Side-chain replacements in a nanobody directed at a Rhizobium DUF1902 protein

The nanobody covered one face of a helix, together with neighbouring strands and loops, on a DUF1902 domain-containing protein from Rhizobium. Structures and outcomes alike were computed, and no predicted change in binding was checked by experiment.

Target sequence, possibly one domain of the protein: MTTIKRYQVEQHTACDGWTNTWTEEEGGETTLQTFSSRAEAMAALTEFLEDLRVAVEAGDMAETYHRADFRVRAVRSRAGVEA

Starting nanobody: QVQLVESGGGLVQAGGSLRLSCAVSGRIRNINSMGWFRQAPGKEREFVATIRSIGGSTLYADSVKGRFTISRDTAKNMVFLQMNSLKIEDTALYYCAVSPLFLTIAELVQGGYAYWGQGTQVTVSS

Predicted starting complex, target first:
Amino acid sequence: MTTIKRYQVEQHTACDGWTNTWTEEEGGETTLQTFSSRAEAMAALTEFLEDLRVAVEAGDMAETYHRADFRVRAVRSRAGVEA
Amino acid sequence: QVQLVESGGGLVQAGGSLRLSCAVSGRIRNINSMGWFRQAPGKEREFVATIRSIGGSTLYADSVKGRFTISRDTAKNMVFLQMNSLKIEDTALYYCAVSPLFLTIAELVQGGYAYWGQGTQVTVSS
């Protein structure tokens, strides 16, 4: 059994600091999103920020966030299978 | 293109019930919170209820506590608003909203959501 490095996008929050706030649905359960590589996580973050920028420019939301409120961080988990 | 489609509105007698639905379609990276707002003619848009994806925590406006229940279908990116004991003052256009960002309680209430539906009309008669 080995430990596998994964990556996640984190948002800085006032109460909890840097926190993974990205979720996905799997078999009816809500789980946190993680990525197998830093490059994959960075690409996802880039796309996410561009989508927010478009929403702000369209007038659909207020610009209440900063790019600096997001980062990619490595996390460790047990081997890539749950066994 | 993200689209939010509300349904379930209509005309109902005071004391009655309605269930609103909101379906989220299109490409969206993350749904952190889903909420309901309403706007009556001549009034400002008003917060009704919100639910967070992480933990499933809910928040309600005081005017609807005990009468309205927000819930979601975790498998289908849908959110619901069960409205019981309806009053004439609940008459409004009801909007669904989605946030991909984590929002503070103040932001959830103030409508800091990125995506909004077109609304579904609820009319409560005496």

Residues are numbered sequentially along each chain, without an antibody numbering scheme. The covered surface included a hydrophobic patch around F48 and L52, the acidic helix residues E47 and D51, and a stretch from T21 to T23. Each candidate was made from, and compared with, the best design so far, called the template. Replaced residues belong to the binder, and their contact partners to the target.

1. Y115->N changed a CDR3 tyrosine that only grazed the target's D51. It was expected to hurt greatly, and the complex could not be modelled reliably. So light a contact did not explain the loss; the ring may have supported the binder's own loop.

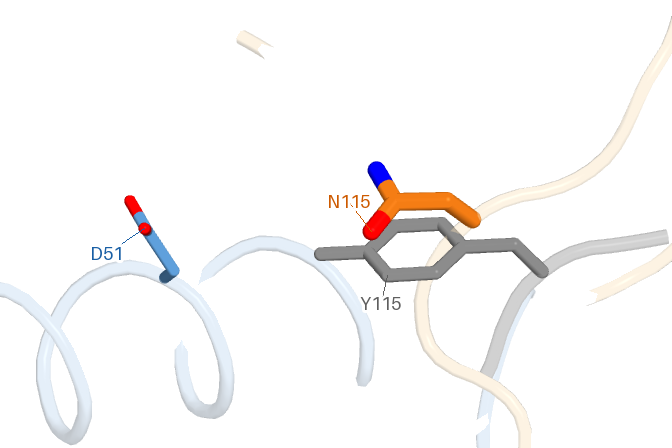
Y115->N near target D51, with the old side chain gray, the new one orange and target residues blue, as in all close-ups. Each close-up shows one of several predicted models, with close polar atoms joined by dashes; the discussion ignores those that don't recur across predictions.

2. P100->A replaced a CDR3 proline lying against F48 of the target helix. The calculation disfavored it and gave no dependable pose. Proline offers both a nonpolar ring and a restrained backbone, and either could have been missed.

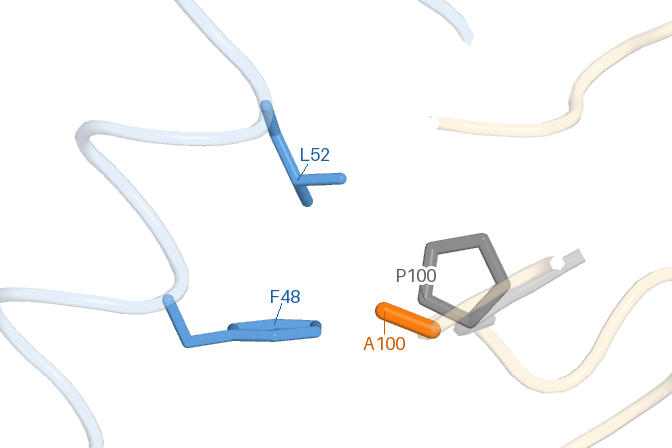
P100->A with target F48 and L52.

3. R29->D/N30->W altered adjacent CDR1 residues. R29 had rested on the target's W22, A44 and F48, with a salt bridge to E47 and a backbone hydrogen bond with Q33; N30 had touched W22 and hydrogen-bonded to T21 and T23. The candidate was predicted to bind far more weakly, and its placement was uncertain. An acid near E47 and a bulky ring at a polar site were both plausible causes, which this pairing could not separate.

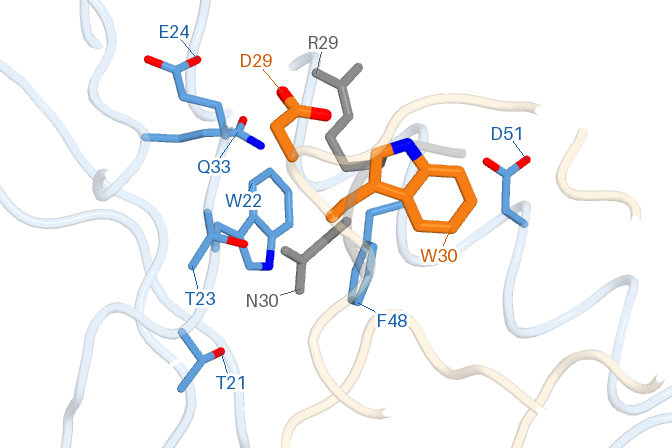
R29->D/N30->W laid onto the earlier design's pose, with target residues including T21, W22, T23 and F48.

4. L101->D exchanged the CDR3 leucine nestled among the target's F48, L52, Y65 and F70. The modelled interface deteriorated sharply, leaving no credible pose. Burying a carboxylate among these side chains would probably cost its hydration with little in return.

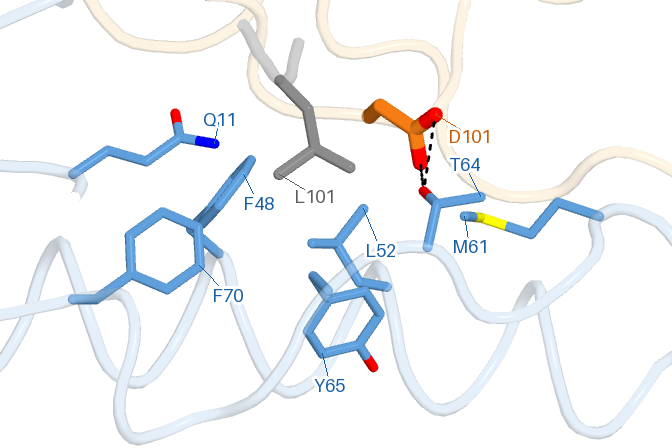
L101->D with target residues including F48, L52, Y65 and F70.

5. I54->N replaced a CDR2 isoleucine in contact with the target's T21, T23 and L32. The candidate was expected to be a much weaker binder and could not be positioned with confidence. The threonine methyl groups and leucine presumably needed a nonpolar partner.

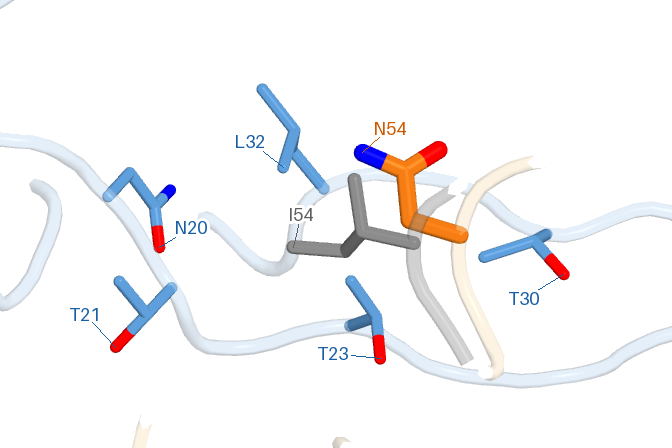
I54->N with target residues including T21, T23 and L32.

6. I54->L changed the same isoleucine, which lay against T21, T23 and L32. The calculation favored this candidate, and it became the template. Leucine kept T23 and L32 but no longer leaned on T21. It preserved the nonpolar character, and branching farther from the backbone may have fitted better, although the contacts alone did not explain the gain.

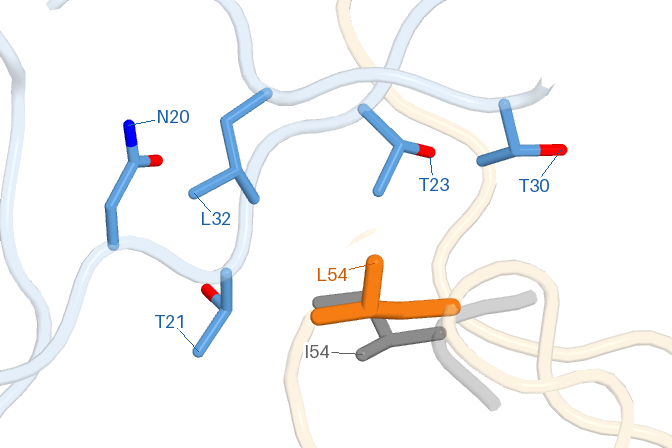
I54->L with target residues including T21, T23 and L32.

7. A114->F enlarged a CDR3 alanine that touched the target's M61. The replacement was expected to hurt. The ring reached L52, A55, V56 and Y65 as well as M61, but the binder's R29 lost its backbone hydrogen bond with Q33. The added bulk may have shifted the binder enough to offset the broader packing.

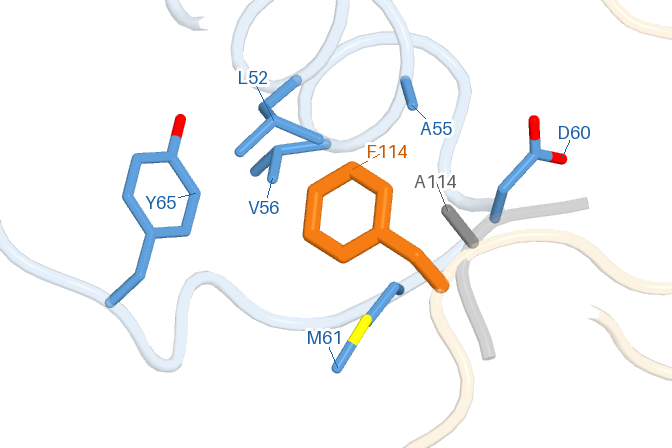
A114->F with target residues including L52, A55, V56, M61 and Y65.

8. F102->E replaced a CDR3 phenylalanine that covered the target's T13 and T21 and made a backbone hydrogen bond to Q11. Predicted binding was much weaker, and no trustworthy pose emerged. Glutamate could in principle keep the backbone bond, so the lost ring or added charge was the likelier cause.

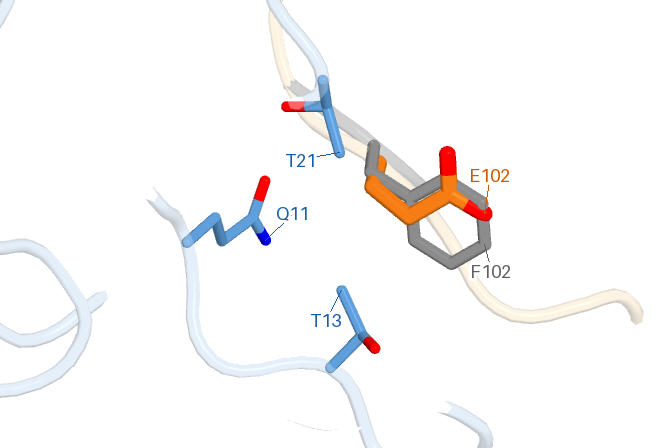
F102->E with target Q11, T13 and T21.

9. L101->I substituted an isomer for the leucine among the target's F48, L52, Y65 and F70. This candidate was predicted to bind more tightly and was carried forward with L54. Isoleucine retained those partners and added M61, while the binder's R29 lost contact with A44. A differently branched hydrocarbon apparently filled the hydrophobic site better.

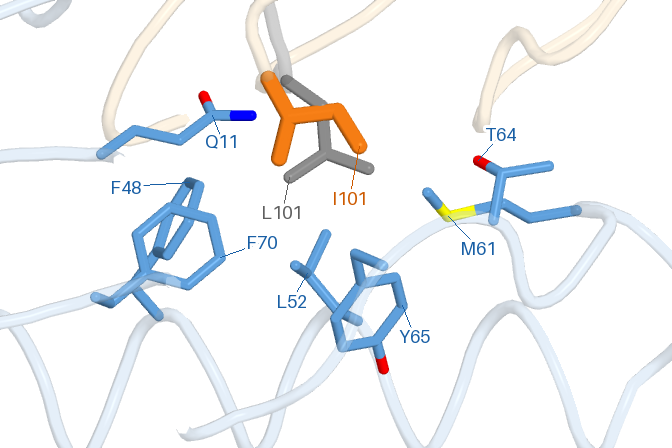
L101->I with target residues including F48, L52, M61, Y65 and F70.

10. N30->S shortened the CDR1 asparagine that touched the target's W22 and hydrogen-bonded to the backbone of T21 and T23. The modelled interface deteriorated markedly. Serine still touched W22 and bonded to T23, but lost the bond to T21. The longer amide was probably needed to span both backbone sites.

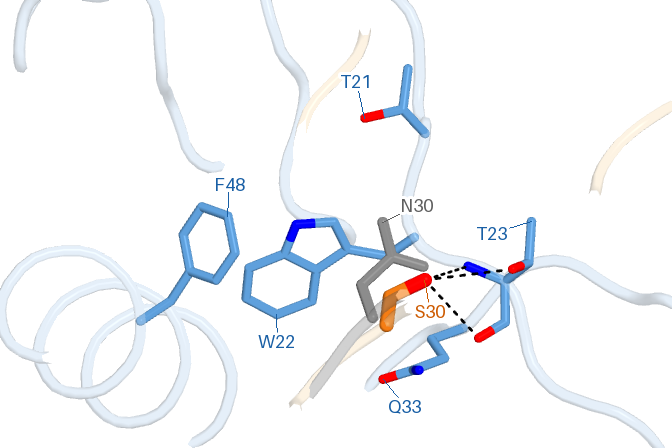
N30->S with target residues including T21, W22 and T23.

11. A114->S added a hydroxyl to the alanine beside the target's M61. It was strongly disfavored by the calculation. The M61 contact persisted, while the binder's R29 regained A44 and lost its bond with Q33. A hydroxyl may have suited these nonpolar surroundings poorly, but the contacts hardly accounted for so large an effect.

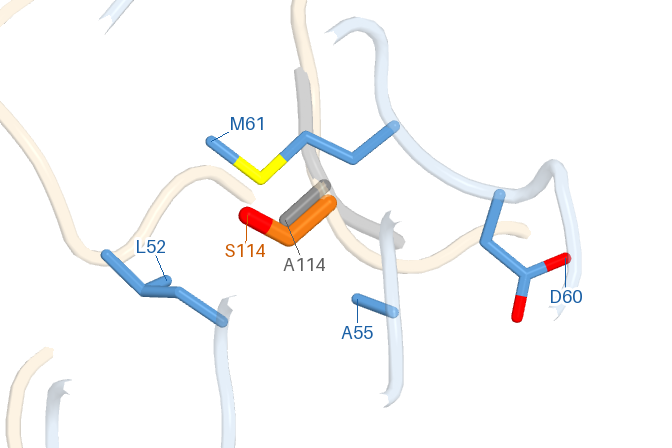
A114->S with target L52, A55, D60 and M61.

12. R29->L replaced the arginine that lay on the target's W22 and F48, bonded with Q33 and formed a salt bridge to E47. A much weaker binder was expected. Leucine touched only E47 and F48, suggesting that hydrophobic bulk could not make up for the lost polar bonds and W22 contact.

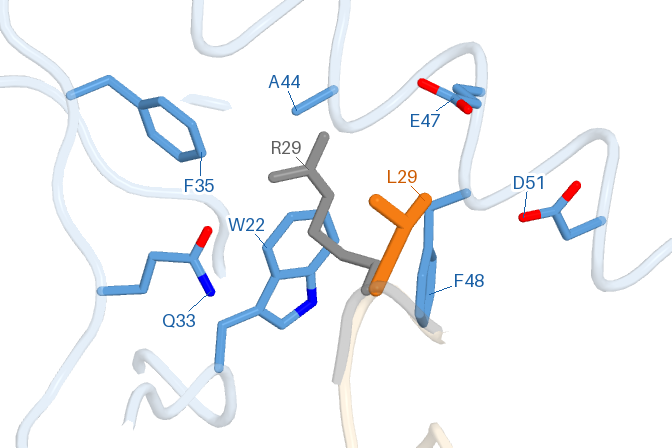
R29->L with target residues including W22, Q33, E47 and F48.

13. R29->H put an imidazole in place of the same arginine, the partner of W22, Q33, E47 and F48. The candidate was predicted to bind more weakly. Histidine kept these partners and added A44, but a hydrogen bond to E47 replaced the salt bridge, and the binder's R27 stopped packing against E47. Retaining W22 and Q33 may have made the loss smaller than with leucine.

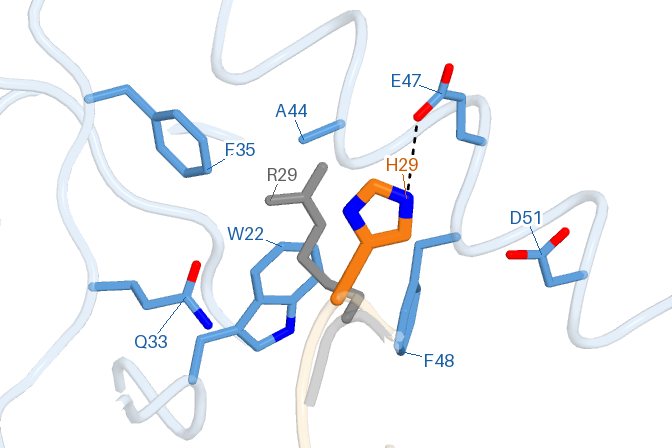
R29->H with target residues including W22, Q33, A44, E47 and F48.

14. N32->V replaced a CDR1 asparagine hydrogen-bonded to the backbone of the target's T21. It was expected to hurt severely. Valine, whose side chain cannot hydrogen-bond, only brushed T21. The binder also lost R27's packing on E47 and R29's bond with Q33, so N32 may have helped seat the whole loop.

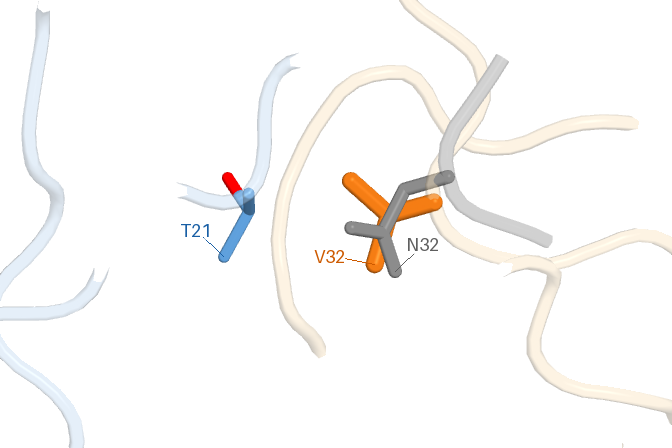
N32->V with target T21.

15. R27->H/A114->F changed a CDR1 arginine that lay against the target's E47 and formed salt bridges to E47 and D51, along with the alanine beside M61. The modelled interface improved, and both replacements entered the template. H27 made only marginal contact with E47, while F114 packed against L52, A55, V56, M61 and Y65. The binder's Y115 gained A55, I101 gave up M61, and this time R29 kept its Q33 bond. Neither replacement could be credited alone: H27 was never tested singly, and F114 had been disfavored before I101 was present. Either H27 or I101 may have let the ring be accommodated.

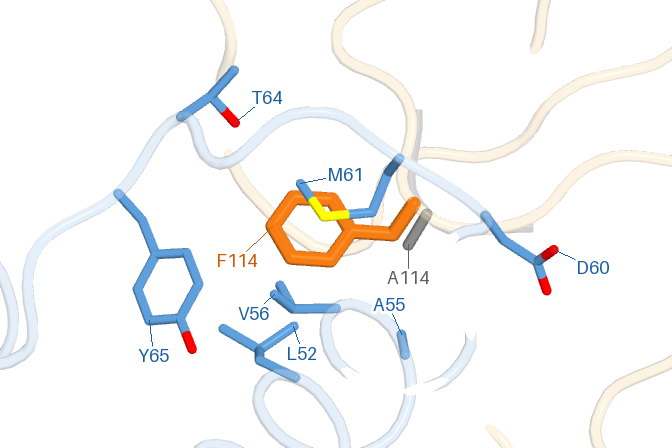
The A114->F replacement of this candidate, with target residues including L52, A55, V56, M61 and Y65.

16. R29->K exchanged one basic residue for another at the position contacting the target's W22, Q33, E47 and F48. The calculation disfavored it heavily. Lysine kept the E47 salt bridge and F48 contact but lost W22 and Q33. Charge alone thus seemed insufficient, perhaps because lysine lacks arginine's flat guanidinium group.

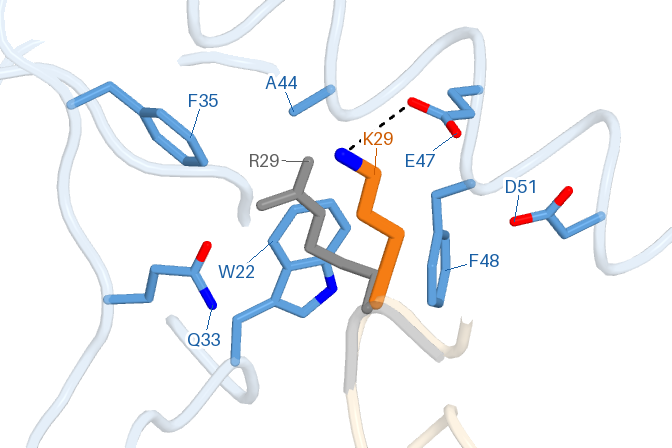
R29->K with target residues including W22, Q33, E47 and F48.

17. F102->P replaced the phenylalanine that lay over the target's T13 and T21 and bonded through its backbone to Q11. The candidate was predicted to bind far more weakly, with no reliable pose. Like glutamate, proline removed the aromatic ring; it also lacks a backbone NH and may have distorted the loop.

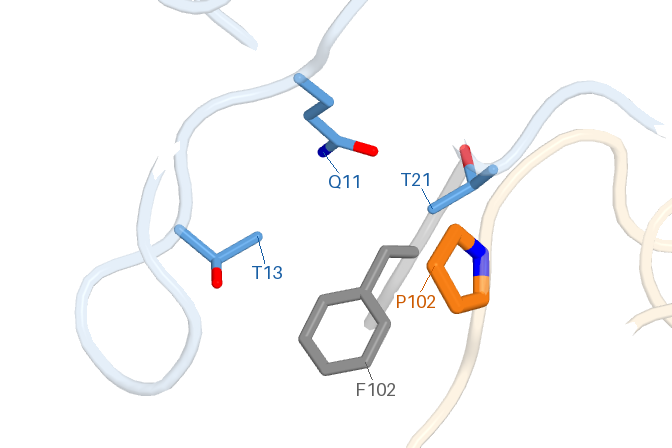
F102->P with target Q11, T13 and T21.

18. G112->D added a side chain to a CDR3 glycine that skimmed the target's M61 and T64. The modelled interface deteriorated greatly. Aspartate only grazed A62, and the binder's R29 gained A44 but lost its Q33 bond. These changes explained little; the loop may have needed glycine's flexibility or small size.

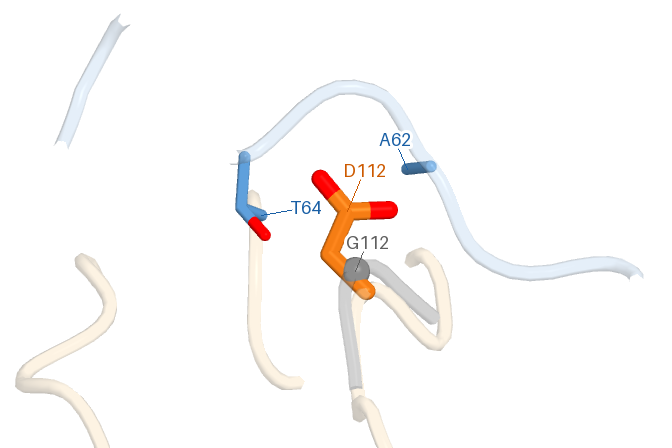
G112->D with target A62 and T64.

19. R29->T shortened the arginine that engaged the target's W22, Q33, E47 and F48. The candidate was expected to be a weaker binder. Threonine stayed against W22 and F48 but lost the polar bonds. Among single replacements here, those that kept W22 (histidine, threonine) cost less than those that did not (leucine, lysine), hinting that this contact mattered, although their templates were not all the same.

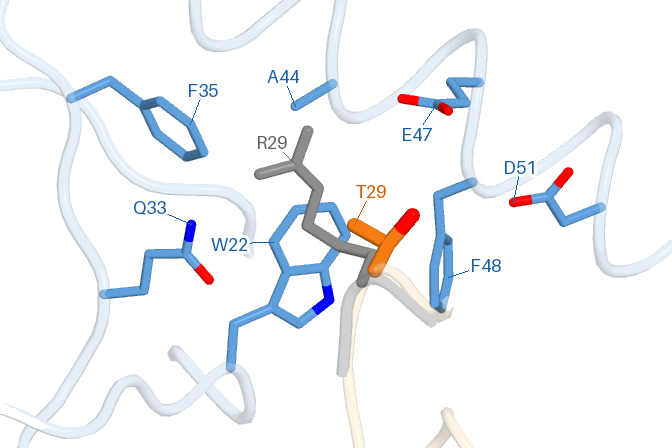
R29->T with target residues including W22, Q33, E47 and F48.

The best design was candidate 15, carrying R27->H/I54->L/L101->I/A114->F. It was predicted to bind much more tightly than the starting nanobody, with moderate confidence in the modelled interface.

Final nanobody: QVQLVESGGGLVQAGGSLRLSCAVSGHIRNINSMGWFRQAPGKEREFVATIRSLGGSTLYADSVKGRFTISRDTAKNMVFLQMNSLKIEDTALYYCAVSPIFLTIAELVQGGYFYWGQGTQVTVSS

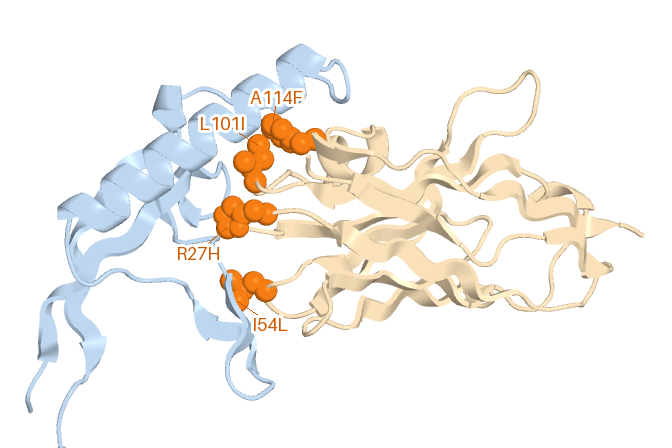
The whole final complex, with the target pale blue, the binder pale orange and side chains that differ from the start as orange spheres.

The predictions favored nonpolar CDR3 residues against the target's hydrophobic patch: P100 on F48 and L52, and isoleucine at 101 among F48, L52 and F70. Phenylalanine at 114 extended this cover toward V56, M61 and Y65, but was favored only alongside H27 and I101. The target's T13 and T21 suited the ring of F102, and its T23 and L32 suited leucine at 54.

In CDR1, the predictions favored N30 and N32 for bonding to the target backbone at T21 and T23, and arginine at 29 for engaging W22, F48, Q33 and E47 together. The salt bridges of R27 were dispensable in the final combination. Framework residues R72 and T74 contacted the target's E25 but were not varied. The changes to avoid, by these calculations, were polar or charged side chains at 54, 101, 102 and 114, proline at 102, and loss of R29, N30, N32 or P100. Replacing G112 or Y115 was also costly, despite their light contact with the target.